# Reading the interface of a minibinder against an LppP/LprE lipoprotein

The starting design was an 81-residue minibinder modelled against the LppP/LprE lipoprotein of *Corynebacterium variabile*.

Target sequence: MDPDSPVITSHTADVPAPELDGMTWVYHGESNYDPCAALSYATVVQSEVGDAQFQSQLMLFHDGEYLGVGTDTVQQHTEVVDSGDDFVTVRYKDYEALRDSGEPFAAAPKYTTVVTYRWVGDHVEPEGRIPNLD

Starting binder sequence: NNSNFSFYSVEDFKRFLKEKGGYSEEEIKELVRRAMSSRKAFEEALERLIEILRKHGIDEPDEELKEIFKDGLWLAYQEMR

Predicted complex (target, then binder):
């Protein structure tokens, strides 16, 4: 495990830019990067100057090579809750579930969805519903 | 009481802006578009929303209220794009 690997930071510009003009992705060291692992991850957040910004994205690696991102859309919150040699499990804030609940926005923290990304021999397969694609 | 304040939908958020903030529909669209155009513009939009609360008796909004506004701006932007 090498969360300081320059491979991670060399690819942050390859992540499609945050949905705010003038923002870039910043890597703060959250990763299980391992060039020997079937699946590794790193998380990035929008460039930080204050507490108001919260866009995030998941980077994925196979055998140390950058594969791409975990979701087609930027997520407001991305939390890795478990990982191993061939998987990463992520909790996303789930605005679709909040909308469907009929509850007020204050209830948003109750609505998360868990997705496990797994290397299945020749690609990454997400297990679970990836939220917020609309 | 800050903990009782919230929105139930993007339409409810827009109603808050119209009724308490004096915004027109077009001004809401511009506010949301600008809020997503840069980090500085986002912080300015959030401060404007907080100022509406101060004028209506919530003097120091807590982090929960700030999160509610961030959710409102984000979800309104998603409807517009």
């Amino acid at each position: 495990m090498d969360p300081d690997s320059p491979v991670i930071t060399s690819h942050t510009a390859d992540v499609p830019a945050p949905e705010l003009d003038g923002m870039t992705w910043v890597y703060h060291g959250e990763s299980n990067y391992d060039p020997c692992a079937a699946l590794s991850y790193a998380t990035v957040v929008q460039s930080e100057v204050g507490d108001a910004q919260f866009q995030s994205q998941l980077m994925l690696f196979h055998d140390g090579e950058y594969l791409g991102v975990g979701t087609d859309t930027v997520q407001q919150h991305t939390e890795v809750v478990d990982s191993g040699d061939d998987f990463v499990t992520v909790r996303y804030k789930d605005y679709e579930a909040l909308r469907d609940s009929g509850e007020p926005f204050a209830a948003a923290p109750k609505y998360t969805t868990v997705v496990t990304y797994r290397w299945v021999g020749d690609h990454v397969e997400p297990e679970g519903r990836i939220p917020n694609l609309d | 009481n800050n903990s009782n304040f919230s929105f139930y939908s993007v339409e409810d958020f827009k109603r808050f802006l119209k009724e308490k903030g004096g915004y027109s529909e077009e001004e809401i669209k511009e506010l949301v578009r600008r809020a997503m155009s840069s980090r500085k513009a986002f912080e300015e939009a959030l401060e404007r929303l907080i100022e509406i609360l101060r004028k209506h008796g919530i003097d120091e909004p807590d982090e929960e209220l700030k999160e509610i506004f961030k959710d409102g701006l984000w979800l309104a932007y998603q409807e517009m794009r």

All structures and outcomes described here were computed, and none was confirmed by experiment.

The binder laid its fourth helix across the target. Along it, Ile68 rested on target Phe105 and Ala106, Trp74 on target Gln55, Gln76 and Tyr95, and Leu75 on target Tyr95 and Phe105. Binder Lys70 hydrogen-bonded to the backbone of target Asp51, while binder Asp71 engaged target Lys93 and Tyr95.

A binder loop, Ser6 to Tyr8, followed the target from Glu103 to Ala106. Elsewhere, binder Met36 met target Leu20, binder Arg39 met target Val49, and binder Phe42 lay against target Ala52, Gln53 and Phe54. The binder's terminal Arg81 formed a salt bridge with target Glu19.

Each variant carried one replacement in the binder and was compared with the parent sequence, meaning the best design up to that point.

## Ser38→Gly

Ser38, in a binder loop, only grazed target Met23. With glycine there, the binder was predicted to perform like the parent sequence, which was retained. Gly38 brushed target Glu48 instead. The serine side chain had probably contributed little to the interface.

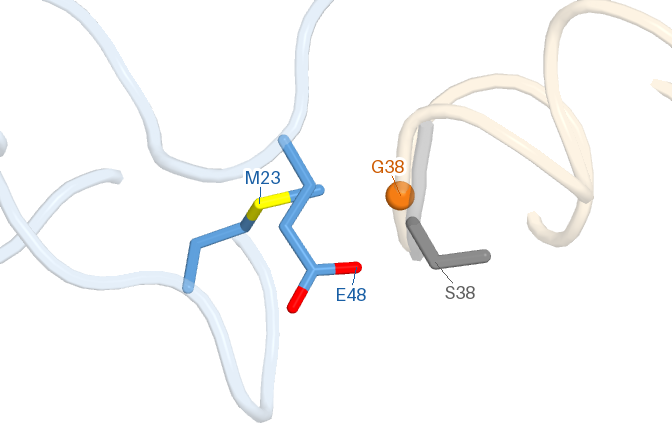
Ser38→Gly near target Met23 and Glu48, with the old binder laid onto the new pose, the old side chain in gray, the new residue in orange and target residues in blue. The close-ups each come from a single predicted structure, whose polar contacts are dashed; a bond that most other predictions lack is treated as absent in the text.

## Ser38→Asn

The same serine, at the edge of target Met23, became a larger polar residue. This variant was expected to bind about as strongly as the parent sequence and was not adopted. Asn38 skimmed target Glu48, and binder Ser6 lost its hydrogen bond to the backbone of target Phe105. Position 38 seemed tolerant, perhaps because it made so little contact.

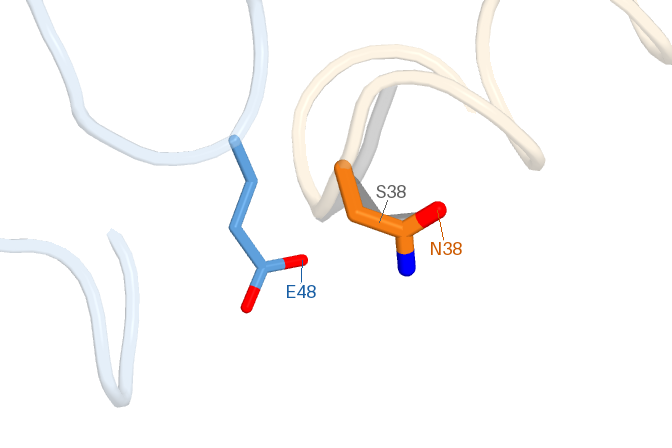
Ser38→Asn near target Glu48, with the old binder superimposed on the new pose.

## Tyr8→Leu

Binder Tyr8 lay against target Glu103 and Pro104. Introducing leucine left predicted binding intact, and the parent sequence stayed as it was. Leu8 kept only the proline contact, while binder Trp74 gained one with target Val74. A proline ring offers a nonpolar surface, which leucine could apparently cover adequately.

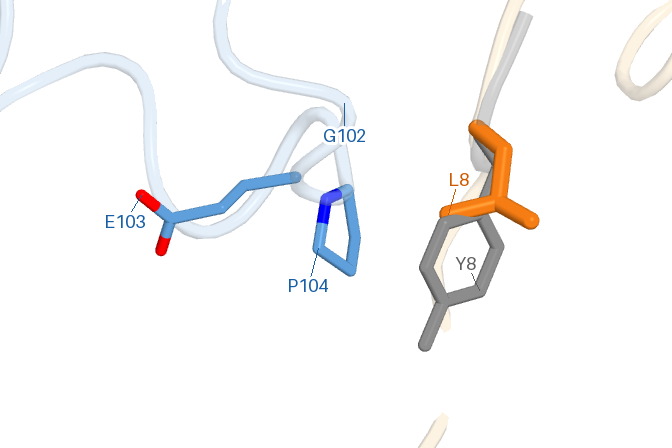
Tyr8→Leu beside target Gly102, Glu103 and Pro104.

## Asp71→Gly

In the fourth helix, Asp71 formed a salt bridge with target Lys93 and both touched and hydrogen-bonded to target Tyr95. The glycine variant underperformed the parent sequence in the prediction and was dropped. It could not be placed reliably on the target. Glycine removes the side chain behind those interactions and tends to destabilize helices, and either effect might have mattered.

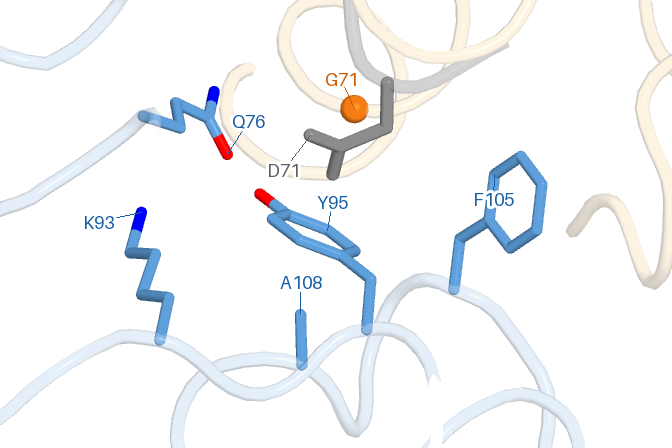
Asp71→Gly among target Gln76, Lys93, Tyr95, Phe105 and Ala108.

## Glu43→Arg

Glu43, in the binder's third helix, had no consistent contact with the target. The arginine variant was modelled as binding about equally well, so glutamate stayed. Arg43 found no steady partner either, which probably explains why even a charge reversal made little difference.

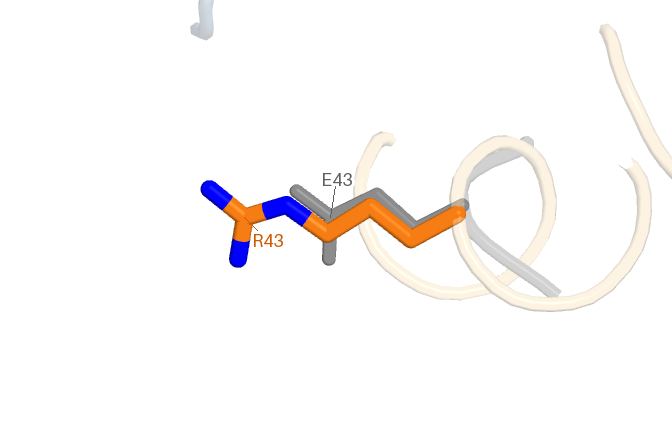
Glu43→Arg, with the old binder overlaid on the new pose and no target residue near enough to draw.

## Leu75→Met

Leu75, in the fourth helix, sat against the aromatic rings of target Tyr95 and Phe105. Introducing methionine preserved predicted binding, and the parent sequence was kept. Met75 touched the same rings, suggesting that this patch accepted nonpolar side chains of similar size but different shape.

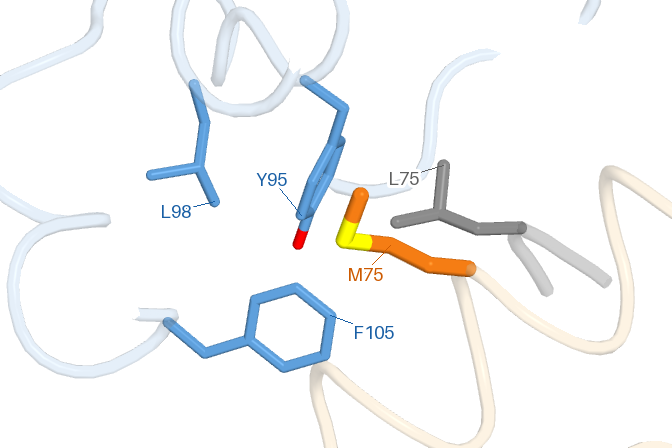
Leu75→Met beside target Tyr95, Leu98 and Phe105.

## Tyr8→Gln

The loop tyrosine covering target Glu103 and Pro104 was exchanged for glutamine. The binder was predicted to fall short of the parent sequence and was set aside. No dependable bound arrangement emerged. Since leucine had been tolerated, the polar amide was plausibly a poorer match for the target's proline ring.

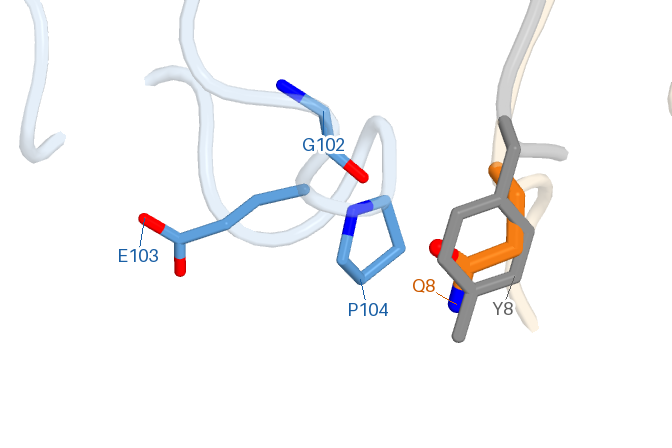
Tyr8→Gln beside target Gly102, Glu103 and Pro104.

## Tyr77→Met

Tyr77, late in the fourth helix, made only glancing contact with target Glu19. The methionine variant was predicted to bind far more strongly and became the parent sequence.

Met77 settled against target Leu20. Binder Met36 left that leucine and gained a backbone hydrogen bond to target Gln46, while binder Trp74 added contacts with target Val74 and Gln75. A flexible, nonpolar side chain probably suited Leu20 better than the rigid tyrosine ring, although the surrounding adjustments may have shared in the gain.

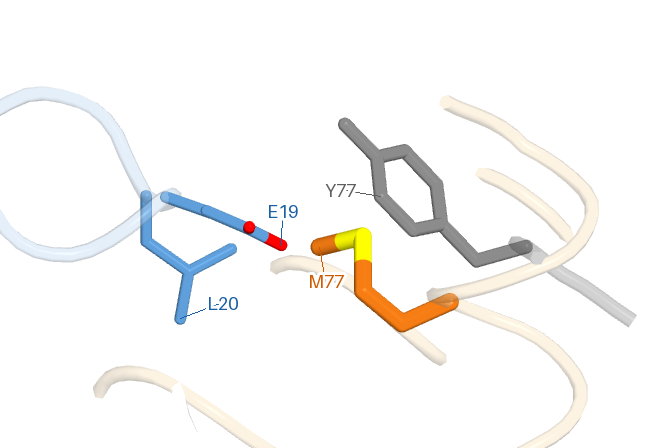
Tyr77→Met beside target Glu19 and Leu20.

## Asp71→His

Binder Asp71 still paired with target Lys93 and hydrogen-bonded to target Tyr95. Introducing histidine sharply lowered predicted binding, and the replacement was discarded. The binder's placement was too uncertain for contacts to be read. Histidine lacks the negative charge, and its ring may have been too bulky to fit beside Tyr95.

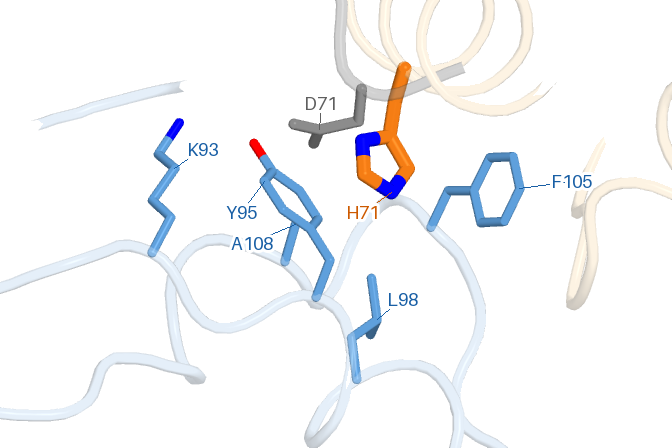
Asp71→His among target Lys93, Tyr95, Leu98, Phe105 and Ala108.

## Tyr8→Ile

Isoleucine took the place of the binder tyrosine resting on target Glu103 and Pro104. In the computed comparison, this variant fell far below the parent sequence and was not kept. It had no trustworthy position on the target.

Nonpolar character alone was apparently insufficient. Isoleucine branches closer to the backbone than leucine or tyrosine, which might have disturbed the loop. Leucine, however, had been tested before Met77 was present, so the comparison was imperfect.

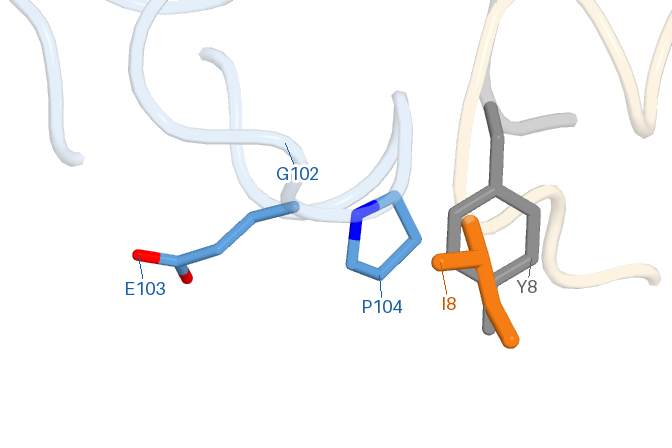
Tyr8→Ile beside target Gly102, Glu103 and Pro104.

## Ser37→Leu

Ser37, in the second helix, lightly touched target Leu20, Met23, Gln46, Glu48 and Val49. The leucine variant was expected to bind much less strongly, so serine remained. The complex could not be modelled with confidence. A small residue with neighbours all around may have little spare room, and leucine probably crowded this spot.

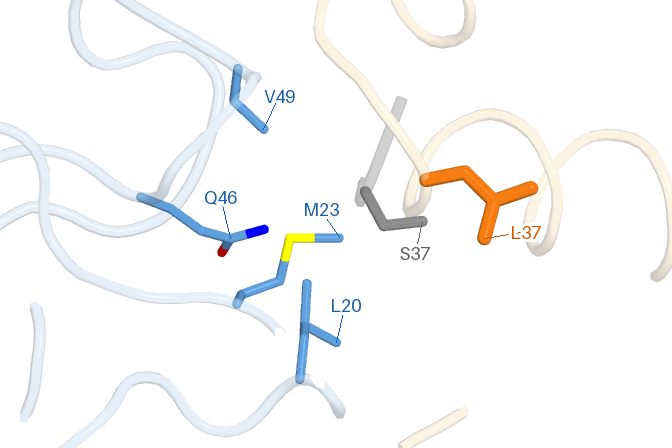
Ser37→Leu among target Leu20, Met23, Gln46 and Val49.

## Gly72→Ala

Gly72, within the fourth helix, scarcely reached target Phe105. Introducing alanine raised predicted binding, and Ala72 joined Met77 in the parent sequence. The added methyl group pressed against Phe105, and binder Met77 gained contact with target Glu19. Alanine likely filled a small gap, and its preference for helices may also have helped.

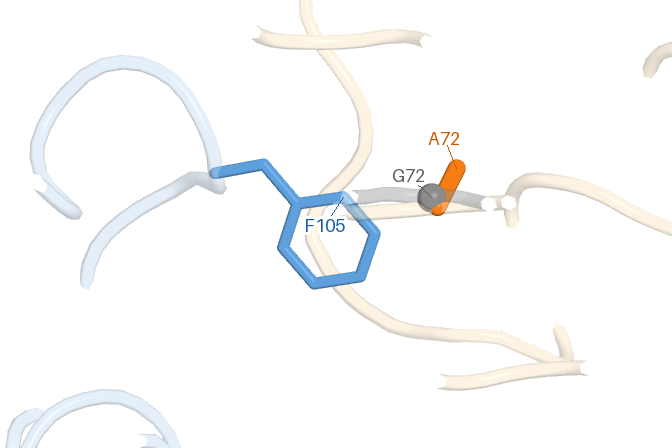
Gly72→Ala beside target Phe105.

## Phe7→Tyr

Phe7, in the binder's opening loop, leaned on target Phe105, and their backbones shared a hydrogen bond. With tyrosine, the binder was predicted to perform far worse than the parent sequence and was rejected.

Tyr7 kept both interactions, but binder Ser6 lost its hydrogen bond to the backbone of target Ala106. Contacts of binder Asp71 with target Phe105 and binder Met77 with target Glu19 also disappeared. Accommodating the extra hydroxyl may have shifted the binder.

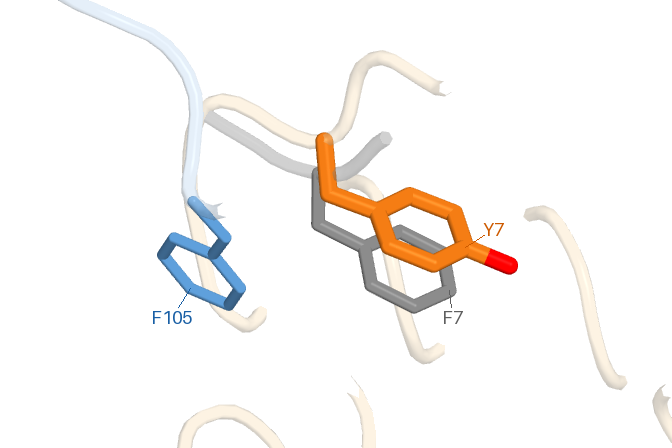
Phe7→Tyr beside target Phe105.

## Phe42→His

In the current parent sequence, Phe42 of the third helix no longer touched the target consistently. The histidine variant was predicted to bind less strongly and was not carried forward.

His42 met target Phe54, and binder Glu67 gained a hydrogen bond to target Gln53. However, binder Ser37, Asp71 and Met77 lost their packing against target Met23, Phe105 and Glu19, respectively. Those losses may have outweighed the gains.

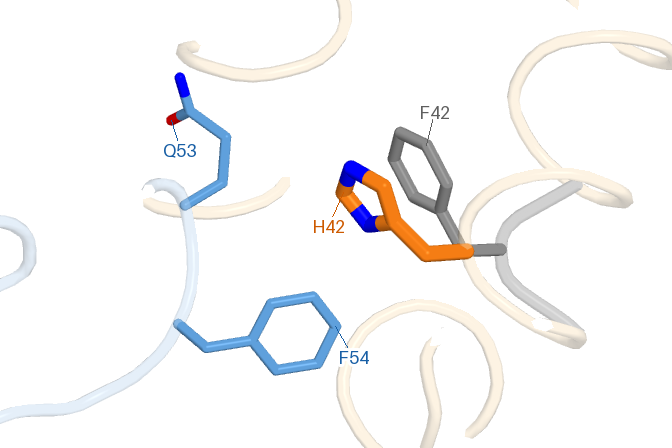
Phe42→His beside target Gln53 and Phe54.

## Phe42→Tyr

The same phenylalanine, lacking a steady target partner, was given a hydroxyl group. Introducing tyrosine greatly lowered predicted binding, and the parent sequence stood.

Tyr42 also reached target Phe54, with the same losses elsewhere as for histidine. Both results suggested that a polar group on this ring was unfavorable, though the contacts did not clearly explain tyrosine's larger penalty.

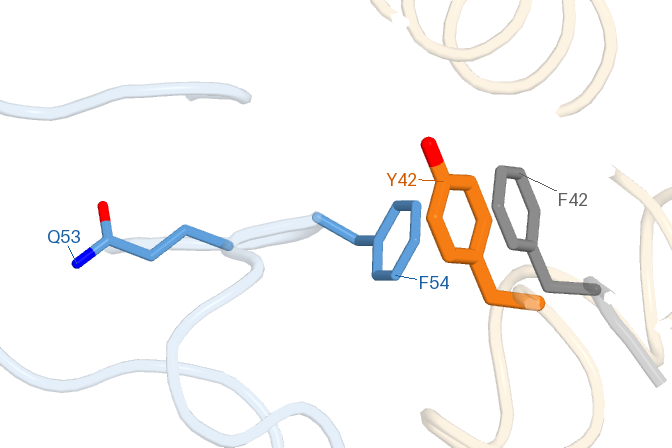
Phe42→Tyr beside target Gln53 and Phe54.

## Asp71→Ser

Binder Asp71 held its salt bridge to target Lys93 and its hydrogen bond to target Tyr95, and lay against both Tyr95 and target Phe105. The serine variant outperformed the parent sequence in the prediction and replaced it.

Ser71 kept the hydrogen bond and both aromatic contacts. Binder Glu67 took over the salt bridge with Lys93 and touched target Pro109. Binder Arg39 paired with target Asp51, while binder Ser37 lost its packing against target Met23. Taken with glycine and histidine, this suggested that position 71 suited a small hydrogen-bonding side chain, with the charge dispensable when a neighbour supplied it.

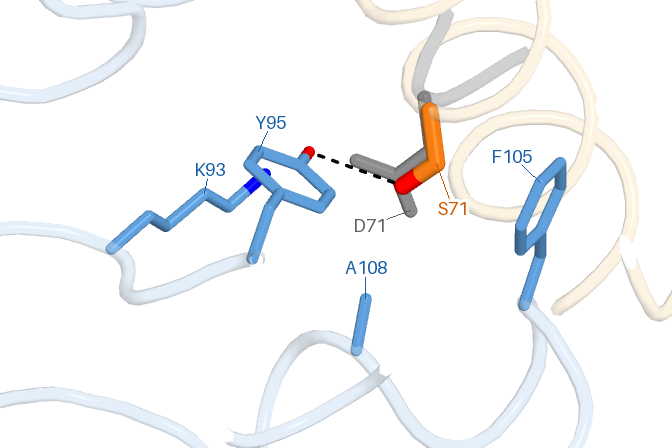
Asp71→Ser among target Lys93, Tyr95, Phe105 and Ala108.

## The resulting design

The best design combined Tyr77→Met, Gly72→Ala and Asp71→Ser. It was predicted to be far better than the starting design, and its interface was modelled with confidence.

Final binder sequence: NNSNFSFYSVEDFKRFLKEKGGYSEEEIKELVRRAMSSRKAFEEALERLIEILRKHGIDEPDEELKEIFKSALWLAMQEMR

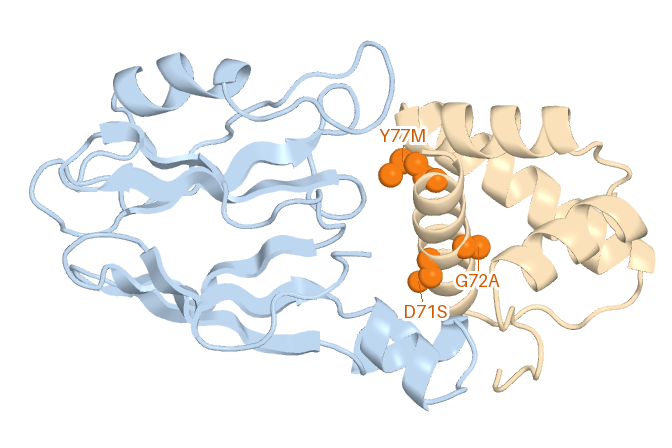
The whole final complex, with the target in pale blue, the binder in pale orange and the side chains that differ from the start as orange spheres.

## What this target wants from a binder

The predictions favored a close fit around target Tyr95 and Phe105. On the binder's fourth helix, that meant a small hydrogen-bonding residue at 71, alanine at 72, and leucine or methionine at 75. Farther along, they favored flexible, nonpolar methionine at 77 against target Leu20. In the binder's loop, they favored phenylalanine at 7 against target Phe105, and tyrosine or leucine at 8 over target Pro104.

Binder Ser6, Met36, Ile68 and Trp74 also carried the modelled interface, as did salt bridges from binder Arg39 to target Asp51, Glu67 to target Lys93, and Arg81 to target Glu19 and Asp134. These positions were never varied, so their preferences remained untested.

The predictions tolerated the replacements tried at binder positions 38 and 43. They disfavored leucine's bulk at 37, glutamine or isoleucine at 8, glycine or histidine at 71, and more polar rings in place of phenylalanine at 7 and 42.